# A nanobody against a bacterial zinc-finger protein

The starting design is a 121-residue nanobody set against strands and loops of its target, a transcription factor zinc-finger domain-containing protein from a Gemmatimonadaceae bacterium. All structures and effects on binding here are computed predictions, not measurements.

Target sequence, possibly one domain of the protein: MKSLWSAGDLVASNCPHCRKPVQARFELRTVRMPRSRLSVPNVLVDVCAICENVLGIPSQSIPQLREAGMAK

Starting binder: QVQLQESGGGLVQAGGSLRLSCTYSGQTSTIDALGWFRQAPGKERETVATIRVRDDRTQYADAVKGRFTISRDNAKDTVYLEMNSLKPEDTAVYYCASEKLIGDFWVVNNWGQGTQVTVSS

Predicted complex (target, then binder):
């Protein structure tokens, strides 16, 4: 049982940009807060392993982002 | 994939002006916002200005408001940063970036290679 994802991990997914099933790779990316000048580096997101477009933010990353946004 | 290429950097005296350009190509329909970021030696990369593709709404860091203008030319797939009244503290590598909106958050999808801006006193 996998409790948390790490950078480099792979999962089966679908890519709307490649329009086919793909593997998604977890990577660290910079996230900019919606109403703040704050950028949060090193946030785990998942990307398409073929085209490298961001596909989503896993639920484990959301508390970090909400906490950063509330500090404004 | 989106490819980003910056140009227009250089050496300029304080009080001077520069215009940076960034051409973007590839899967450009994946771009929800474009931005300029900068990184000075020994410092973390920081947001300078962003422009939302849907409606051209802009945001600026406090340090550059009134001096810098982000704009884009959709026909040329190019985003610009007009920098006026430059100060030595503006010295940095400037990066163009594409962003995707995921939920309520802007995620940097792609980075350019960077262009150096040096402002001498």
């Amino acid at each position: 049982m996998k409790s948390l994802w790490s950078a480099g991990d792979l999962v089966a997914s679908n890519c709307p940009h490649c329009r086919k099933p793909v593997q998604a790779r977890f990577e660290l990316r910079t996230v900019r807060m919606p109403r703040s000048r704050l950028s949060v580096p090193n946030v785990l997101v998942d990307v398409c392993a073929i085209c490298e477009n961001v596909l989503g933010i896993p639920s484990q990353s959301i508390p970090q982002l909400r906490e950063a946004g509330m500090a404004k | 994939q989106v490819q980003l290429q910056e140009s227009g950097g250089g050496l300029v005296q304080a009080g001077g002006s520069l215009r940076l350009s960034c051409t973007y190509s590839g899967q450009t329909s994946t771009i929800d916002a474009l931005g300029w970021f900068r990184q000075a030696p020994g410092k973390e990369r920081e947001t300078v200005a962003t422009i939302r593709v849907r409606d051209d709404r802009t945001q600026y860091a406090d340090a550059v408001k009134g001096r810098f203008t982000i704009s884009r030319d959709n026909a040329k797939d190019t985003v610009y940063l007009e920098m006026n009244s430059l100060k030595p503290e503006d010295t940095a590598v400037y990066y163009c970036a594409s962003e995707k909106l995921i939920g309520d958050f802007w995620v940097v999808n792609n980075w350019g290679q960077g262009t150096q801006v040096t402002v001498s006193s």

Numbering is sequential along each chain and follows no antibody scheme. The binder's CDR3 loop lies along the target, with Trp106 and Val108 pairing backbone to backbone with target Arg32 and Thr30. Binder Ile102, Phe105 and Val107 cover a hydrophobic patch that includes target Val31, Val54 and Ile57. Binder Glu99 forms a salt bridge with target Arg32, and binder Asp62 with target Arg37.

Each step alters the baseline, the best design so far, and is compared with it. Changes are always to the binder.

## CDR3 along the target's backbone

Step 1 is Asn109→Gln, and predicted affinity is maintained. The longer amide keeps the hydrogen bonds to target Arg29, Asn53 and Val54 and still rests against Val54, so the extra methylene seems to be tolerated. The starting design remains the baseline.

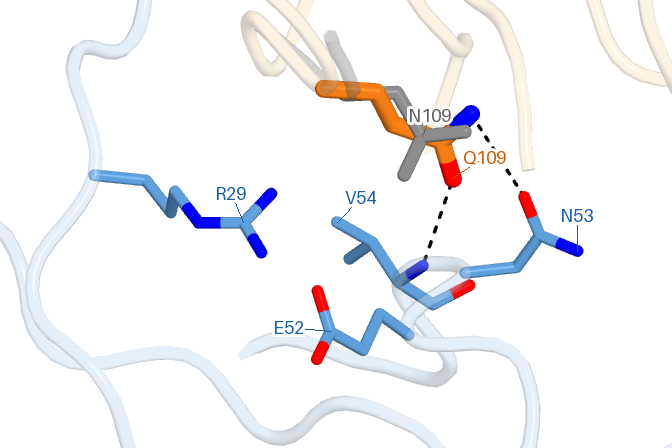
Asn109→Gln beside target Arg29, Asn53 and Val54, with the old side chain gray, the new one orange and target residues blue. In every panel, a dashed line is a polar contact in that particular model; the text counts only contacts that most of the models share.

In step 2, incorporating Phe105→Val is expected to leave affinity about the same. The ring touches target Val31, Met33, Pro34, Ile57 and Leu65, whereas valine reaches only Val31 and Met33. The wider coverage appears dispensable, but the change is not carried forward.

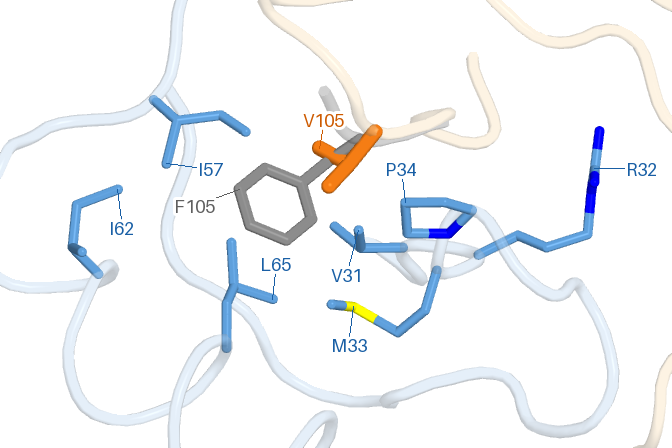
Phe105→Val with target Val31, Met33, Pro34, Ile57 and Leu65.

With Asn109→Lys, step 3, the binder is predicted to hold the target more loosely. Hydrogen bonds to target Arg29 and Asn53 survive, but contact with Val54 disappears, and binder Lys100 loses its bond to target His17. A long, positive side chain probably suits this spot near target Arg29 less well than either amide. Asparagine stays.

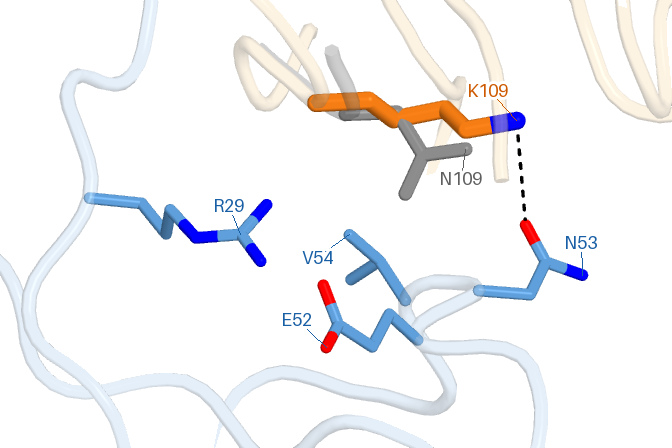
Asn109→Lys with target Arg29, Glu52, Asn53 and Val54.

If the binder undergoes Val108→Tyr, step 4, the complex is expected to form far less readily. Valine lies against target Thr30 while its backbone bonds to Arg29 and Thr30. The variant cannot be placed reliably, so its contacts are unknown; the large ring may obstruct the backbone pairing. The change is dropped.

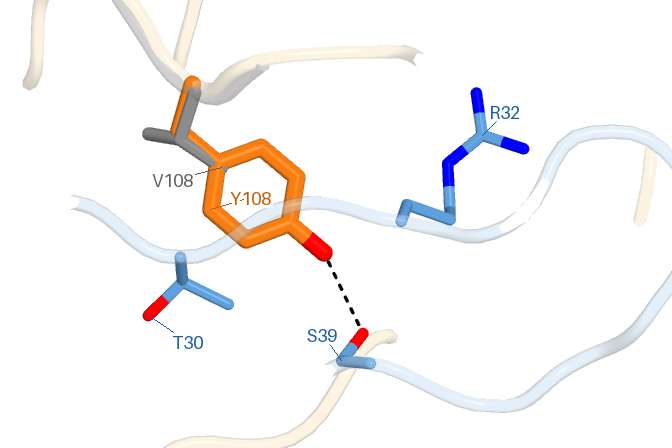
Val108→Tyr with target Thr30, Arg32 and Ser39.

Following Trp106→Tyr + Val108→Pro in step 5, predicted affinity decreases. Tyrosine keeps the contacts with target Arg32 and adds Pro34. Proline, which has no backbone NH to donate, loses the pairing with target Thr30, and binder Asn109 loses its backbone bond to target Arg29. Proline is the likelier cause, although this step cannot separate the changes. Neither is kept.

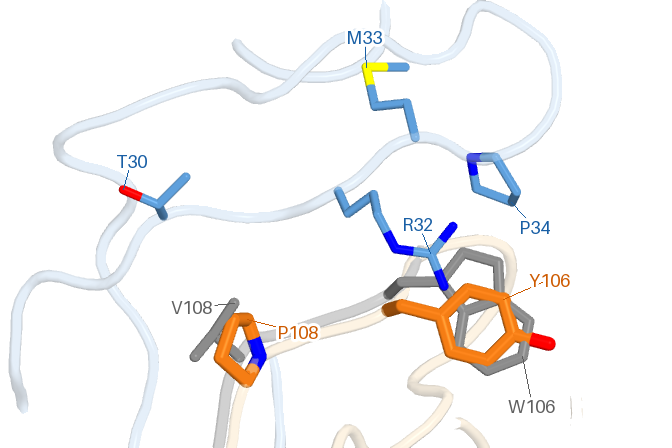
Trp106→Tyr + Val108→Pro with target Thr30, Arg32 and Pro34.

Step 6 incorporates Thr30→Asp + Val107→Ala, which is predicted to reduce affinity greatly. In CDR1, the new aspartate hydrogen-bonds to target His17 but gives up contact with Asn53. Alanine reaches only target Val54, where valine also meets Arg29, Val31 and Ile57. An underfilled hydrophobic patch is a plausible explanation, though either change could contribute. Both are discarded.

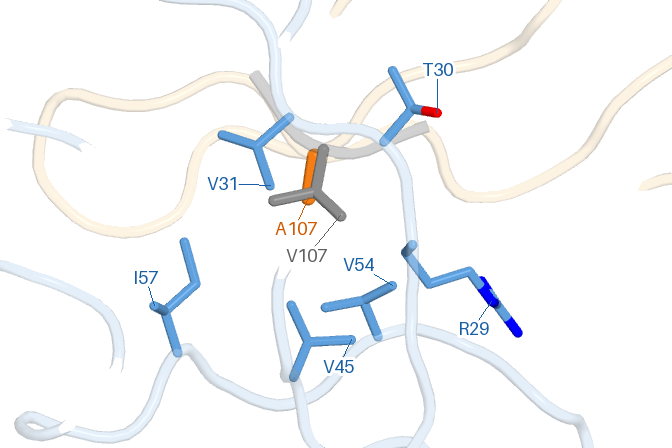
Val107→Ala with target Arg29, Val31, Val54 and Ile57.

## Around target Arg32 and Met33

With Trp106→Phe, step 7, the binder is predicted to bind more tightly. Both rings lie against target Arg32, with the same backbone pairing. Elsewhere, binder Gln59 and Gln1 gain hydrogen bonds to the backbones of target Pro34 and Cys51, respectively. The smaller ring may let the binder settle more favorably, though its own contacts do not explain the gain. This design becomes the baseline.

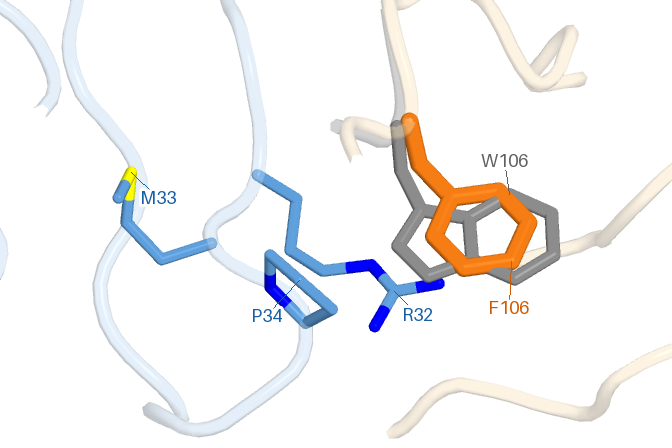
Trp106→Phe with target Arg32, Met33 and Pro34.

If this baseline undergoes Phe105→Val, step 8, the complex is expected to form more readily. Valine again keeps target Val31 and Met33 while giving up Ile57 and Leu65. Binder Gln59 now also nestles against target Pro34, although binder Gln1 loses its new bond.

The same change is neutral beside Trp106, which suggests that neighboring positions are coupled: the value of a side chain depends on its surroundings. Val105 joins Phe106 in the baseline.

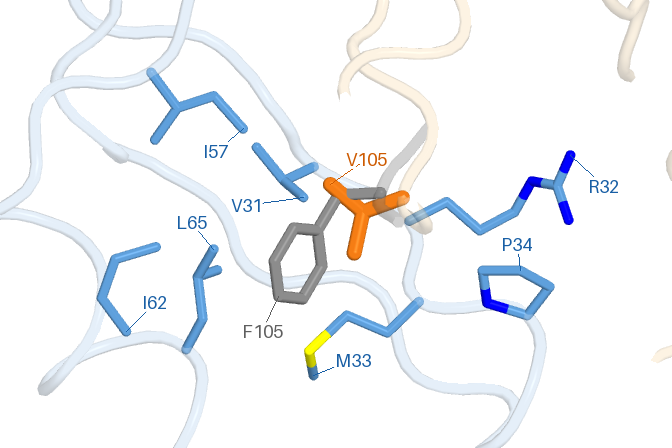
Phe105→Val with target Val31, Met33, Ile57 and Leu65.

Following Phe106→Asp in step 9, predicted affinity falls sharply. In this baseline the ring touches both target Arg32 and Pro34. Aspartate gains a salt bridge to Arg32 but loses Pro34, and binder Thr50 loses its hydrogen bond to that arginine. With binder Glu99 already supplying a countercharge, another acid is apparently a poor trade for a ring. Phenylalanine stays.

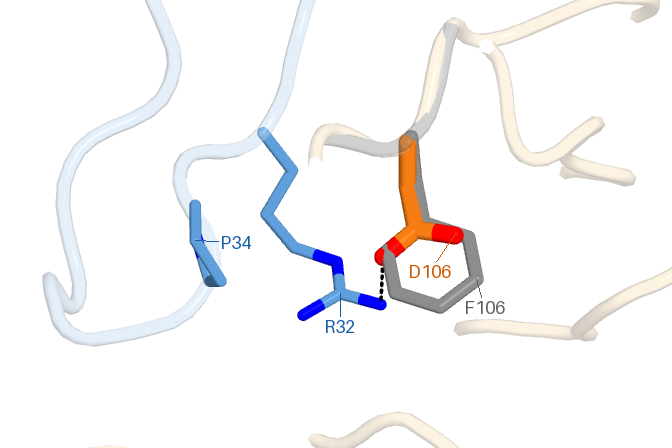
Phe106→Asp with target Arg32 and Pro34.

Incorporating Phe106→Ser in step 10 is expected to cut affinity severely. Serine hydrogen-bonds to target Arg32, but the Pro34 contact goes, as does the bond from binder Thr50. Arginine's flat guanidinium group and aliphatic stem can both lie against an aromatic face, which a small polar residue probably cannot replace. The baseline stands.

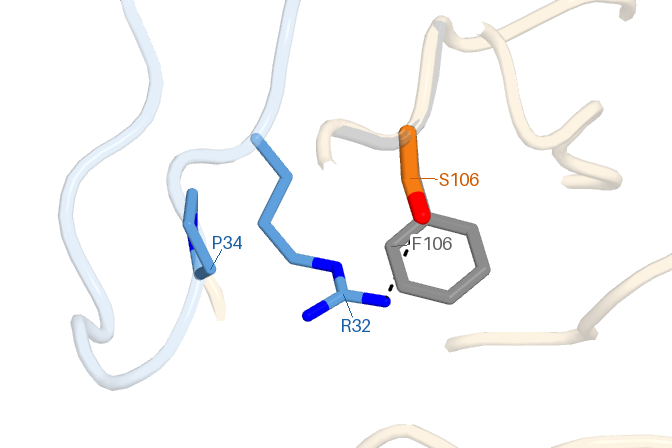
Phe106→Ser with target Arg32 and Pro34.

## The patch at target Val31, Val54 and Ile57

With Val107→Ile, step 11, modelled binding is looser. Isoleucine keeps valine's contacts with target Arg29, Val31, Val54 and Ile57 and adds Val45, but binder Lys100 loses its hydrogen bond to the target's Val54 backbone. The extra carbon may nudge the loop out of position, so more contact need not mean a better fit. Valine stays.

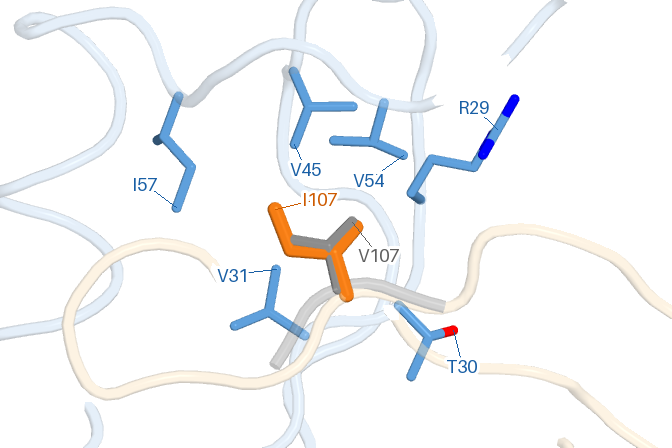
Val107→Ile with target Val31, Val45, Val54 and Ile57.

If the binder takes Val107→Trp, step 12, the complex is predicted to form much less readily. No dependable arrangement of the chains emerges to compare with valine's. The indole is presumably too large for the space, and the change is dropped.

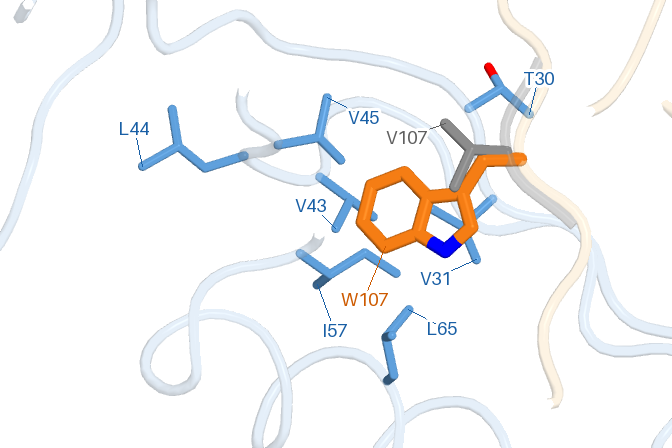
Val107→Trp laid onto the earlier design's pose, with target Val31, Val45, Ile57 and Leu65.

Following Val107→Tyr in step 13, computed affinity drops steeply. Again the binder's placement is too uncertain to assign contacts. Taken with isoleucine and tryptophan, this suggests little room for anything larger than valine, which remains in the baseline.

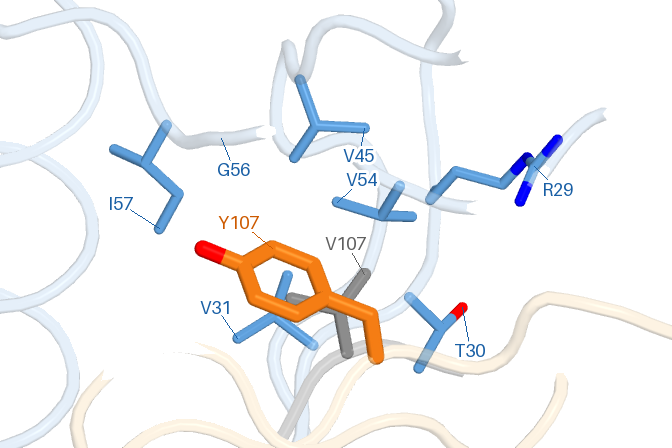
Val107→Tyr with target Val31, Val45, Val54 and Ile57.

## CDR2 and the edge near target His17

Incorporating Arg57→Ser in step 14 is not expected to alter affinity appreciably. Neither side chain at this CDR2 position makes lasting contact with the target, which probably explains the indifference. Arginine is retained.

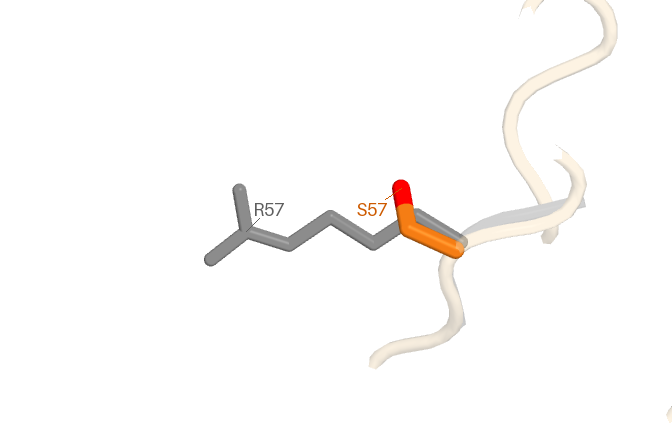
Arg57→Ser, with no target residue near enough to draw.

With Thr50→Ser + Lys100→Glu, step 15, the binder is predicted to grip the target more tightly. Serine preserves threonine's hydrogen bond and close contact with target Arg32. Glutamate, like lysine, bonds to target His17, but it leans against Val54 instead of bonding to its backbone. Binder Asn109 gains contacts with target Arg29 and Asn53, while framework hydrogen bonds to target Ser39 and Arg37 are lost, along with binder Val107's contact with target Val31.

The charge reversal may suit an arginine-rich target surface, but neither change is tested alone, so neither can take the credit. Both enter the baseline.

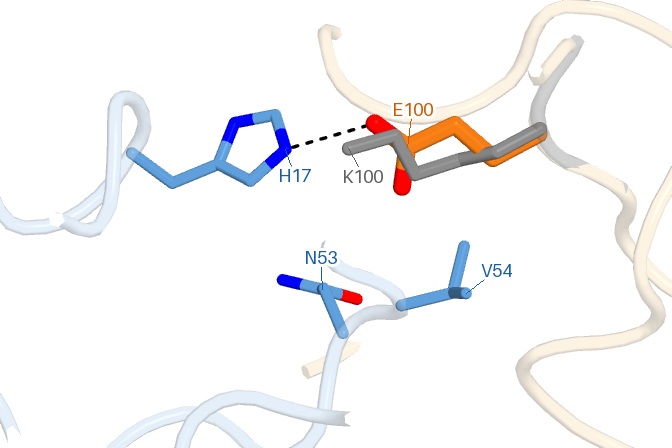
Lys100→Glu with target His17, Asn53 and Val54.

## Beside target Arg32 and Pro34

If the binder undergoes Phe106→Ile, step 16, the complex is expected to form far less readily. Isoleucine still touches target Arg32 and Pro34, but the binder shifts: its Ser50 loses the hydrogen bond to target Arg32, and CDR1 loses contacts with target His17 and Asn53. Hydrophobicity alone seems insufficient without the ring's flat shape. The change is dropped.

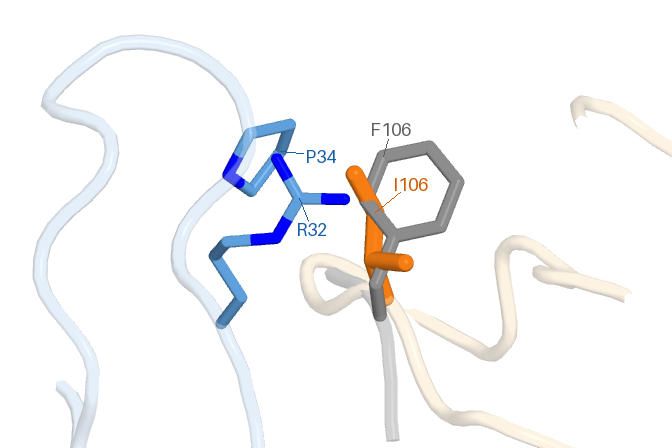
Phe106→Ile with target Arg32 and Pro34.

Following Phe106→Asp on this baseline, step 17, predicted affinity decreases greatly. Aspartate keeps the backbone pairing and forms a salt bridge, now with target Arg37, but no longer lies against Arg32 or Pro34. Binder Ser50 and Gln59 also lose contacts with target Arg32. Once more, a charge pair appears unable to make up for the ring, and phenylalanine stays.

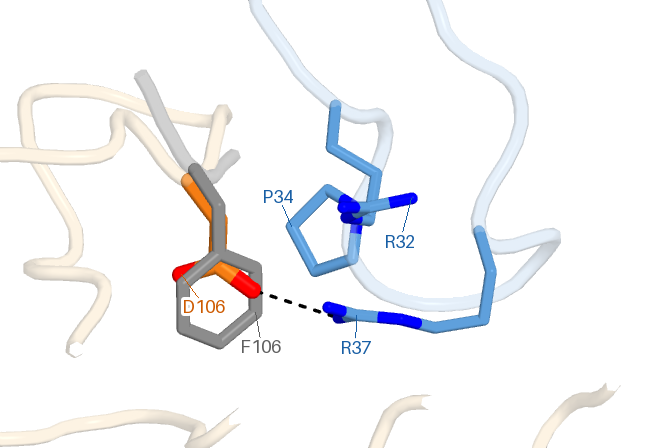
Phe106→Asp with target Arg32, Pro34 and Arg37.

## The whole interface

The best design is that of step 15, carrying Thr50→Ser + Lys100→Glu + Phe105→Val + Trp106→Phe. Its modelled interface is confidently placed, and it is predicted to bind far better than the starting design.

Final binder: QVQLQESGGGLVQAGGSLRLSCTYSGQTSTIDALGWFRQAPGKERETVASIRVRDDRTQYADAVKGRFTISRDNAKDTVYLEMNSLKPEDTAVYYCASEELIGDVFVVNNWGQGTQVTVSS

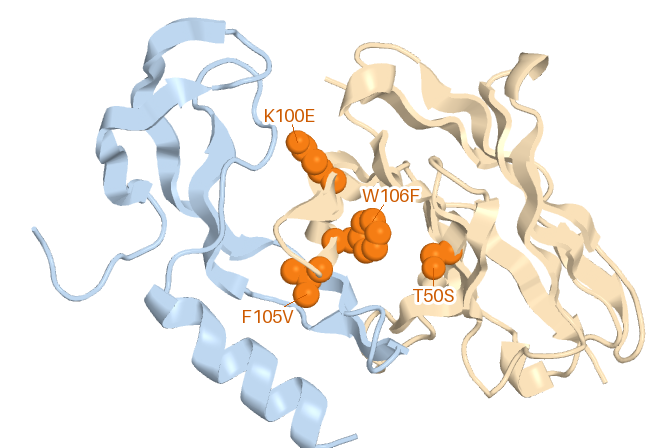
The final complex, with the target pale blue, the binder pale orange and side chains that differ from the start as orange spheres.

The predictions favor an interface carried by binder positions 106 to 109, with the backbone paired to target Thr30 and Arg32. Position 106 does best with an aromatic ring against that arginine, phenylalanine ahead of tryptophan. Valine is the preferred residue among those tried at 107 and 108, and either amide serves at 109. Around this core, the predictions favor Val105 when Phe106 is present, and Ser50 with Glu100 as a pair. The salt bridges from binder Asp62 and Glu99 persist, although no step tests them.

The predictions argue against small polar or branched replacements for the ring at 106, even ones that add a salt bridge or hydrogen bond. They also disfavor extra bulk at 107, tyrosine at 108 and lysine at 109. Alanine at 107 and proline at 108 are suspect too, though each is seen only alongside another change.